# Shaping a nanobody against a lipoyl-binding domain

The target is a lipoyl-binding domain-containing protein from an unclassified Desulfotomaculum, and the sequence used may represent a single domain of it.

Target sequence: MPEKIVTAPLPGLVKKILVSVGQNITDKLPVLIIEAMKMENMIYGRAKGIVKEIYVKEGQKVRAGDKLITIIAAD

Starting nanobody: QVQLQESGGGLVQAGGSLRLSCTTSGFTFSTNAYSWFRQAPGEEREFVGAIIDMVGYIDYADSVKGRFTISRDNAKNTFYLQMNSLKTEDTAVYYCARVRPLIALQSADVWGQGTQVTVSS

In silico complex, binder last:
């Protein structure tokens, strides 16, 4: 099954990680909140599957394109 | 079409409590996020708090943390704003709103008509 990498679409602060390694997710489930300019941006995995790895911590600064999580895609 | 209707506003003394309701229709409660905003006369609309349905994430503006609580009743397609320890500066028209999908919690695309909350000293 292919792995999908979720990257940060914008720079900011990882405010909340909404999923855990091993969790089953859908493409409609937000996986992270990135705070930028006092806005809480919902980040989506855009895949159905299982969270394989999380590369960031709450409170961490990220840049656009930084790797956030990997997902083992089910379809 | 998504429709939102607030209720529960009114006059309350400072230090008191009030519970606002927002009834939603025209969509499921799957991935939607909902928010409360308020607007005092002559001021810009202010974010109060939001809930992301499926994941149970709730956050609040700093000005209301510890005093306001958002909750949900899926059976009634309703979410609530419980307001405790009310202050005169909480006087405003309160709006419930649907958060824009794929955008920030502070951004909304569907609004209710608003309900007036007046906190007297």
């Amino acid at each position: 099954m292919p792995e999908k990498i979720v990257t940060a679409p914008l720079p900011g602060l990882v405010k909340k990680i909404l999923v855990s390694v091993g969790q089953n997710i859908t493409d409609k489930l937000p996986v992270l909140i990135i705070e930028a300019m006092k806005m809480e941006n919902m980040i989506y995995g855009r895949a159905k599957g299982i969270v394989k790895e999380i590369y960031v911590k709450e409170g961490q600064k990220v840049r656009a394109g930084d790797k956030l999580i990997t997902i083992i895609a089910a379809d | 079409q998504v429709q939102l209707q607030e209720s529960g506003g009114g006059l309350v003394q400072a230090g008191g409590s009030l519970r606002l309701s927002c009834t939603t229709s025209g969509f499921t409660f799957s991935t939607n996020a909902y928010s409360w905003f308020r607007q005092a006369p002559g001021e810009e609309r202010e974010f109060v708090g939001a809930i992301i349905d499926m994941v149970g994430y709730i956050d609040y503006a700093d000005s209301v943390k510890g005093r306001f609580t958002i909750s949900r009743d899926n059976a009634k397609n309703t979410f609530y704003l419980q307001m405790n320890s009310l202050k005169t500066e909480d006087t405003a028209v309160y709006y419930c709103a649907r958060v824009r999908p794929l955008i920030a919690l502070q951004s909304a695309d569907v609004w209710g008509q608003g309900t007036q909350v007046t906190v007297s000293s």

All structures and changes in binding described here are computed predictions, not experimental observations.

The site centers on a target strand running from Met39 to Met42. The nanobody's CDR3 lies along it, with Ala104, Leu105 and Gln106 making contact. In CDR2, Ile52 rests on target Met42, while Met54, Val55 and Tyr57 cover a patch formed by target Lys16, Leu18 and Leu29. Binder Asp59 forms a salt bridge with target Lys15, and target Lys28 and Tyr44 sit in nearby loops.

Each mutant is built on, and compared with, the template: the best design so far, initially the starting nanobody.

## 1. I103V

Ile103 in CDR3 only grazes target Met42, and this swap shortens it by one carbon. Predicted affinity is essentially unchanged, so the template keeps isoleucine. Valine makes the same glancing contact, suggesting that the extra carbon contributes little.

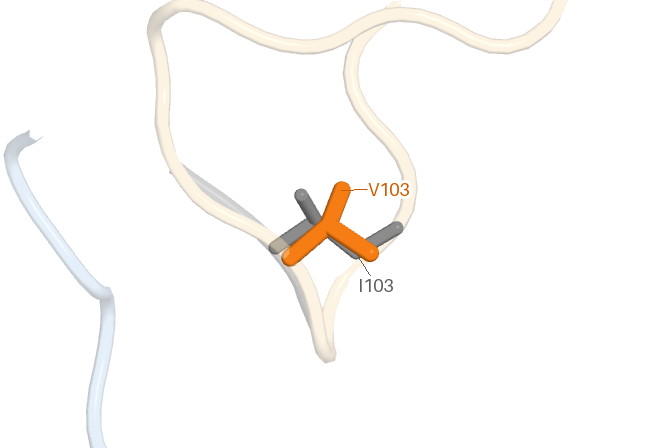
The I103V swap, with the old side chain gray and the new one orange; target residues, blue in close-ups, are too distant to appear here. Dashes in these pictures mark polar contacts in a single prediction; only those that persist from model to model count as bonds in the text.

## 2. A104S

Binder Ala104 sits against target Met39 and Asn41, and serine adds a hydroxyl group to it. The swap is computed to be neutral, and alanine stays. Serine keeps both contacts, while binder Tyr57 gains one with target Ile33. Either small side chain appears to fit.

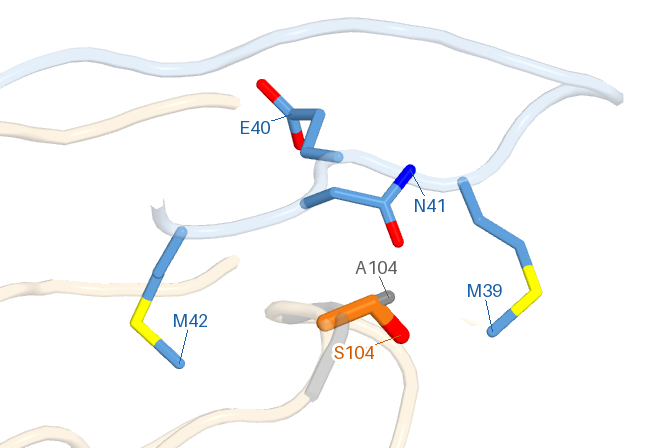
A104S beside target Met39, Glu40, Asn41 and Met42.

## 3. L102R

Leu102 in CDR3, which leans on target Tyr44, becomes a positively charged arginine. Predicted affinity rises, and this mutant becomes the template. Arg102 retains the Tyr44 contact and adds a hydrogen bond to the backbone of target Asp27. The new bond need not be the cause, since removing a hydrophobic leucine from the edge of the site could itself help.

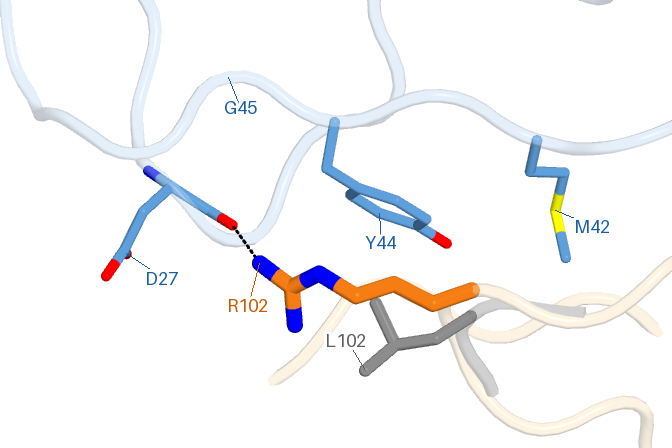
L102R with target Asp27, Met42, Tyr44 and Gly45.

## 4. P101L

The neighboring Pro101 also rests on target Tyr44 and is exchanged for leucine. The swap is computed to be strongly unfavorable, so proline is retained. The mutant has no reliable bound pose to inspect. Because proline's ring restricts the backbone, it may hold CDR3 in a shape that leucine cannot maintain.

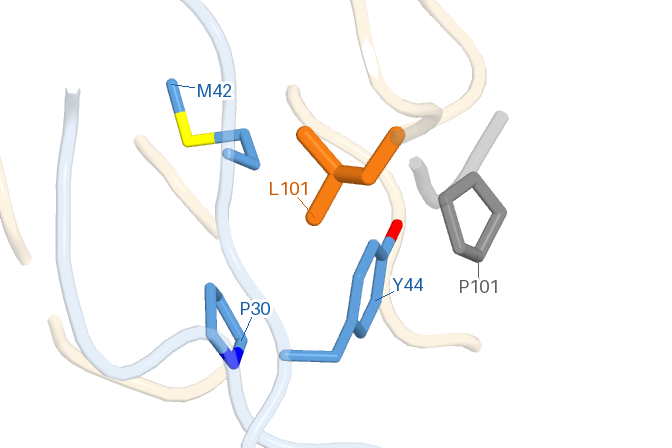
P101L near target Pro30, Met42 and Tyr44.

## 5. T31E

In CDR1, Thr31 hydrogen-bonds to the backbone of target Lys28. With glutamate in its place, predicted affinity rises, and the swap joins L102R in the template.

Glu31 forms a salt bridge with Lys28, and this pairing of opposite charges is a likely source of the gain. Other contacts shift too. Binder Ile52 reaches target Pro30, and binder Ile103 makes a backbone hydrogen bond with target Met42, while binder Ala33 and Pro101 lose their contacts with target Met42 and Tyr44, respectively.

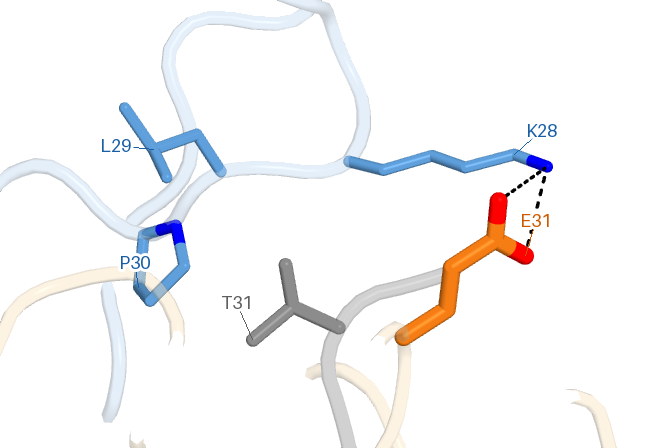
T31E alongside target Lys28, Leu29 and Pro30.

## 6. D53I

Asp53 in CDR2 has no persistent contact with the target, and the swap makes it a nonpolar isoleucine. This is computed to be favorable and is carried forward. Ile53 has no persistent contact either, and the backbone bond between binder Ile103 and target Met42 disappears, so the contacts do not explain the gain. An effect on the shape or charge of CDR2 is possible.

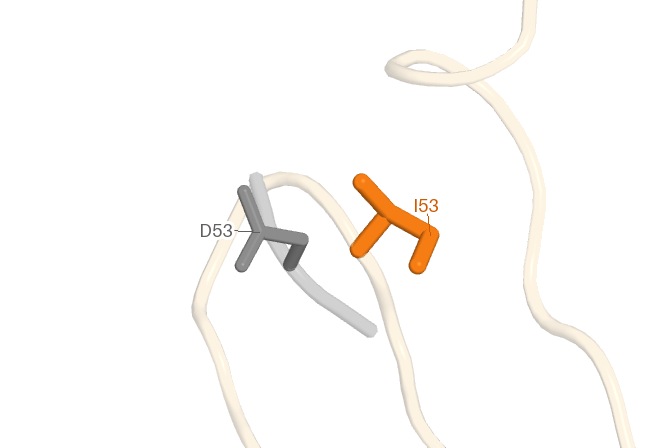
D53I, with no target residue near enough to be drawn.

## 7. M54W and L105K

Binder Met54, which touches target Leu29, becomes tryptophan. Binder Leu105, which lies against target Glu40 and Met42 and shares a backbone hydrogen bond with Glu40, becomes lysine. Predicted affinity falls sharply, and neither swap is kept.

No dependable complex emerges. Tryptophan may be too bulky, or lysine may bring a charge into a spot suited to a nonpolar group, but the two effects cannot be separated.

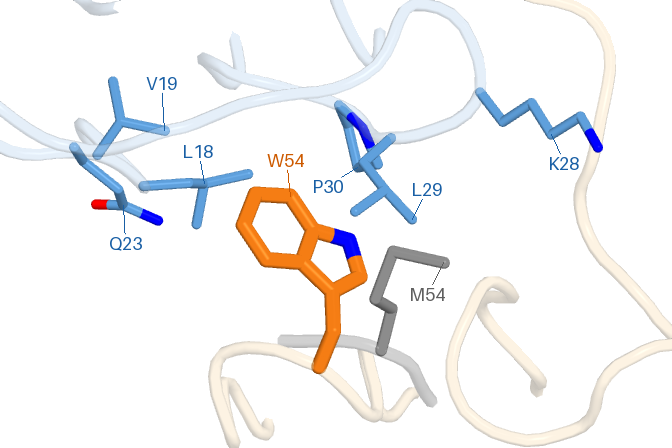
M54W among target Leu18, Lys28, Leu29, Pro30 and their neighbors.

## 8. E31D and R102G

Binder Glu31, which both lies against target Lys28 and pairs with its charge, is shortened to aspartate. Binder Arg102, which contacts target Asp27 and Tyr44, is reduced to glycine. The pair is computed to be unfavorable, and the template stands.

Asp31 preserves the salt bridge but loses the packing. Gly102 gives up the Asp27 hydrogen bond and only brushes target Met42 and Tyr44. Either swap, or their combination, could be responsible.

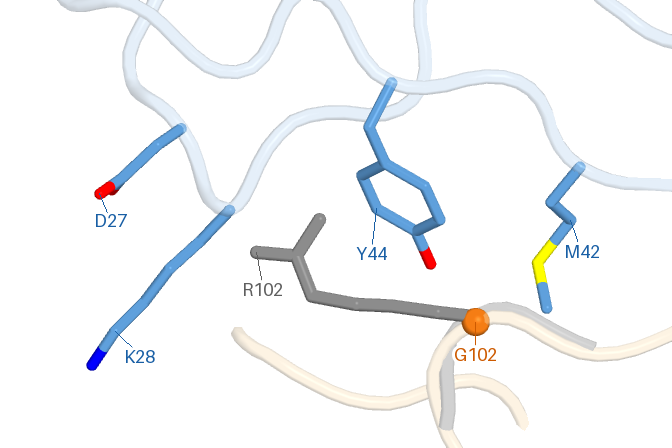
R102G with target Asp27, Lys28, Met42 and Tyr44.

## 9. L105F

Phenylalanine replaces binder Leu105, putting an aromatic ring where leucine meets target Glu40 and Met42. Predicted affinity falls steeply, so leucine remains. Phe105 touches the same residues and keeps the backbone bond to Glu40, which leaves the loss unexplained by contacts alone. A broad, rigid ring may fit this surface less comfortably than a branched aliphatic chain.

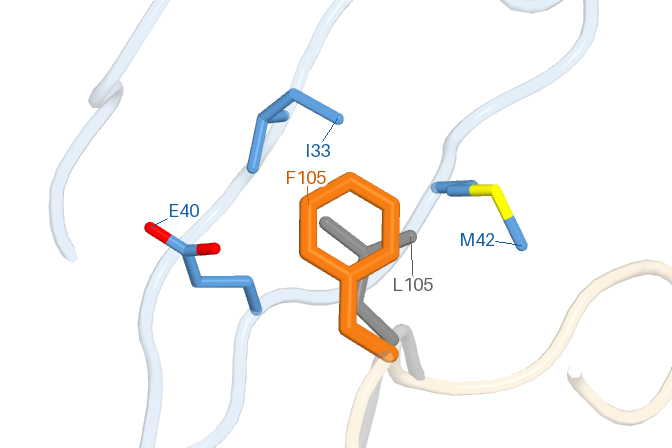
L105F against target Ile33, Glu40 and Met42.

## 10. Y57E and Q106Y

Binder Tyr57 spans target Lys16, Leu18 and Ile33 and hydrogen-bonds to Glu40. Binder Gln106 rests on target Met39 and bonds to the Glu40 backbone. Changing them to glutamate and tyrosine, respectively, is computed to be highly unfavorable, and the template is unchanged.

The mutant cannot be placed on the target with confidence. Glu57 would remove an aromatic surface and bring a negative charge toward target Glu40, while Tyr106 would lack glutamine's amide. Either could account for the result.

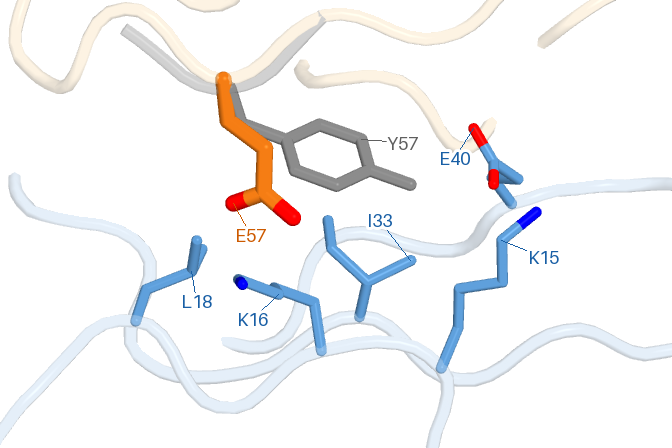
Y57E, laid onto the earlier design's pose, with target Lys15, Lys16, Leu18, Ile33 and Glu40.

## 11. Q106F

Here binder Gln106 changes alone, with phenylalanine taking its place beside target Met39 and the Glu40 backbone. A large fall in predicted affinity follows, and glutamine is kept. Again there is no trustworthy pose. A phenyl ring cannot reproduce the amide's hydrogen bonding, and its bulk may also crowd the target strand.

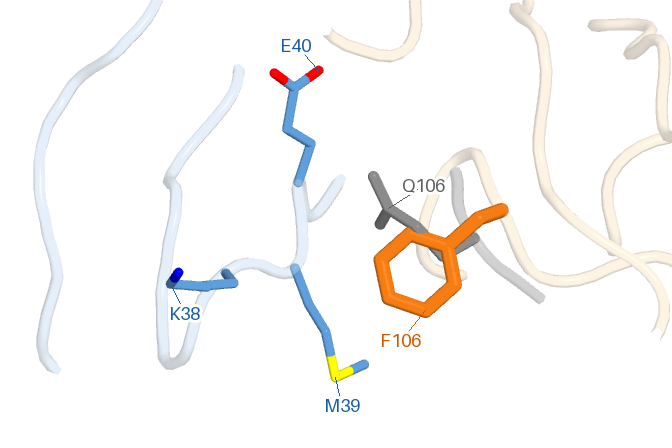
Q106F next to target Lys38, Met39 and Glu40.

## 12. M54L

Met54 in CDR2, in contact with target Leu29, becomes leucine. Predicted affinity holds about level, and the template retains methionine. Leu54 makes the same contact, so this part of the target seems to accept either medium-sized hydrophobic side chain.

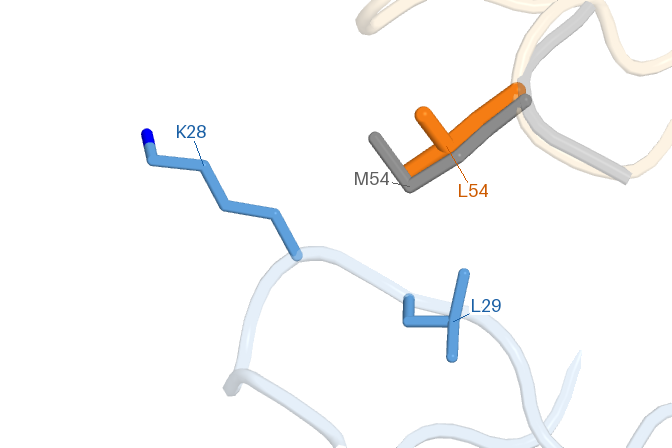
M54L beside target Lys28 and Leu29.

## 13. L105Y

Binder Leu105, seated on target Glu40 and Met42, is now exchanged for tyrosine. The swap is computed to be unfavorable, though less severely than phenylalanine, and is not adopted.

Tyr105 keeps leucine's contacts, including the backbone bond, and also reaches target Ile33. However, target Glu40 loses its hydrogen bond from binder Tyr57 and its packing with binder Asp59. The larger ring probably gains its extra contact at the expense of its neighbors.

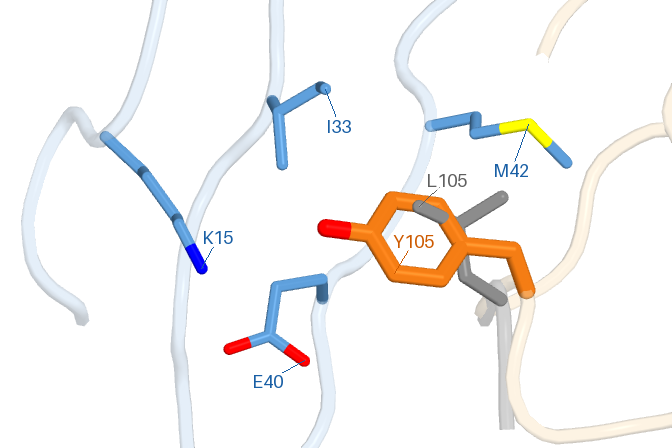
L105Y with target Lys15, Ile33, Glu40 and Met42.

## 14. R102Q

Binder Arg102 bonds to the backbone of target Asp27 and leans on Tyr44. Glutamine is also polar, but shorter and uncharged. There is no appreciable change in predicted affinity, and arginine stays in the template. Gln102 keeps the Tyr44 contact without the Asp27 bond, which implies that neither that bond nor the positive charge is worth much.

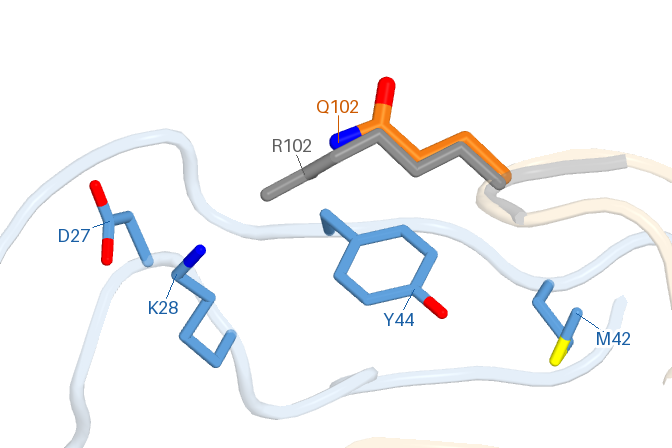
R102Q near target Asp27, Lys28, Met42 and Tyr44.

## 15. V99W

Val99, near the start of CDR3, makes only marginal contact with target Met42. When it is enlarged to tryptophan, predicted affinity falls a long way, and the mutant is set aside. No convincing pose is found. The indole ring may have no room here and could displace the loop from the target strand.

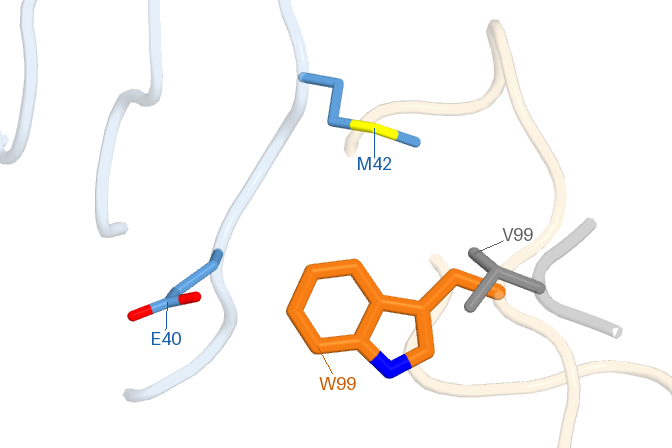
V99W with target Glu40 and Met42.

## 16. R102G and I103G

Two adjacent CDR3 residues become glycine: Arg102, which contacts target Asp27 and Tyr44, and Ile103, which skims target Glu40 and Met42. The double swap is computed to be favorable and gives a new template.

Gly102 has only faint contact with target Met42 and Tyr44, and Gly103 with Glu40 and Met42, so contacts do not account for the gain. Two glycines may let the backbone turn with less strain. R102G also appears in the unfavorable mutant 8, so its context may matter, and neither glycine can be credited alone.

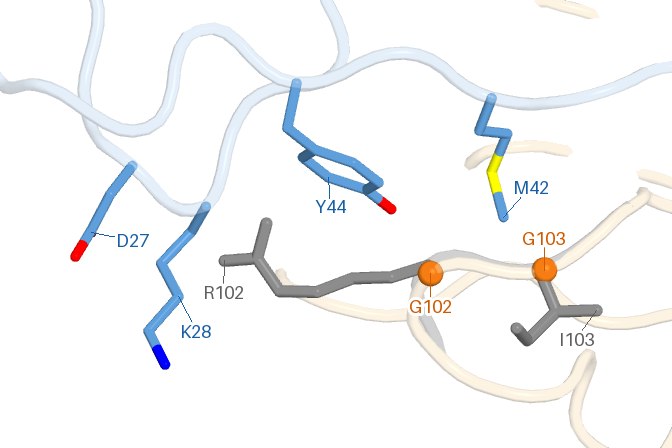
R102G and I103G with target Asp27, Lys28, Met42 and Tyr44.

## 17. Q106H

In this template, binder Gln106 lies on target Met39 and hydrogen-bonds to both the backbone and the side chain of Glu40. Histidine substitutes a polar ring for the amide. Predicted affinity falls markedly, and glutamine is retained.

His106 still touches Met39 but makes neither hydrogen bond. Binder Tyr57 gains packing on target Glu40, but binder Asp59 loses its salt bridge to target Lys15, and binder Val55 and Ala104 lose contact with target Leu29 and Asn41, respectively. Glutamine's reach and bonding geometry probably help align the whole interface.

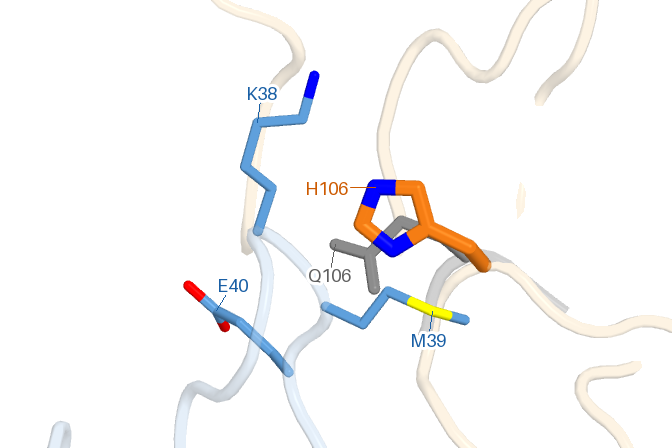
Q106H beside target Lys38, Met39 and Glu40.

## The resulting design

The best design overall is mutant 16, which carries T31E, D53I, L102G and I103G relative to the starting nanobody. Its predicted affinity is far higher than that of the start, and its interface is modelled with confidence.

Final nanobody: QVQLQESGGGLVQAGGSLRLSCTTSGFTFSENAYSWFRQAPGEEREFVGAIIIMVGYIDYADSVKGRFTISRDNAKNTFYLQMNSLKTEDTAVYYCARVRPGGALQSADVWGQGTQVTVSS

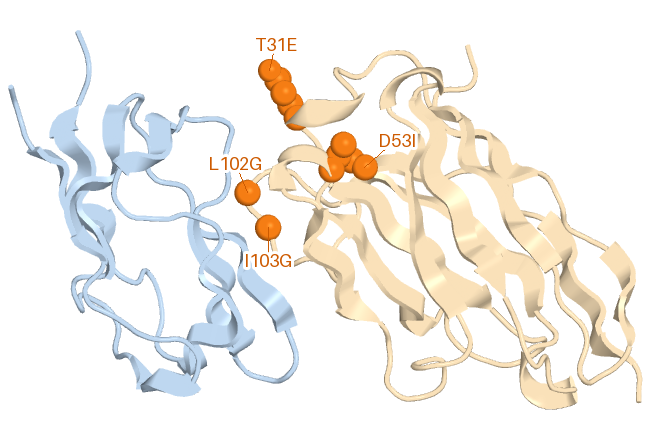
The final complex, with the target pale blue, the binder pale orange and the side chains that differ from the start shown as orange spheres.

## What this target wants from a binder

The predictions favor a CDR3 that fits closely along the target strand from Met39 to Met42. This calls for a small residue at binder position 104, leucine at 105 with its backbone bonded to target Glu40, and glutamine at 106 to add further hydrogen bonds to that residue.

In CDR2, the favored design sets hydrophobic side chains at 52, 54 and 55 against target Leu18, Leu29, Pro30 and Met42, with methionine or leucine serving equally at 54. It keeps binder Tyr57 for broad packing and a hydrogen bond to target Glu40, and binder Asp59 opposite target Lys15. Around this core, the predictions prefer glutamate at 31 beside target Lys28, although the final model shows packing there without the salt bridge. They also prefer isoleucine to aspartate at 53, and paired glycines at 102 and 103.

The swaps to avoid are aromatic rings at binder positions 105 and 106, tryptophan at 99, and leucine in place of Pro101. Added bulk near the central strand repeatedly lowers predicted affinity, whereas the gains come from the edges of the interface and from residues with little direct contact.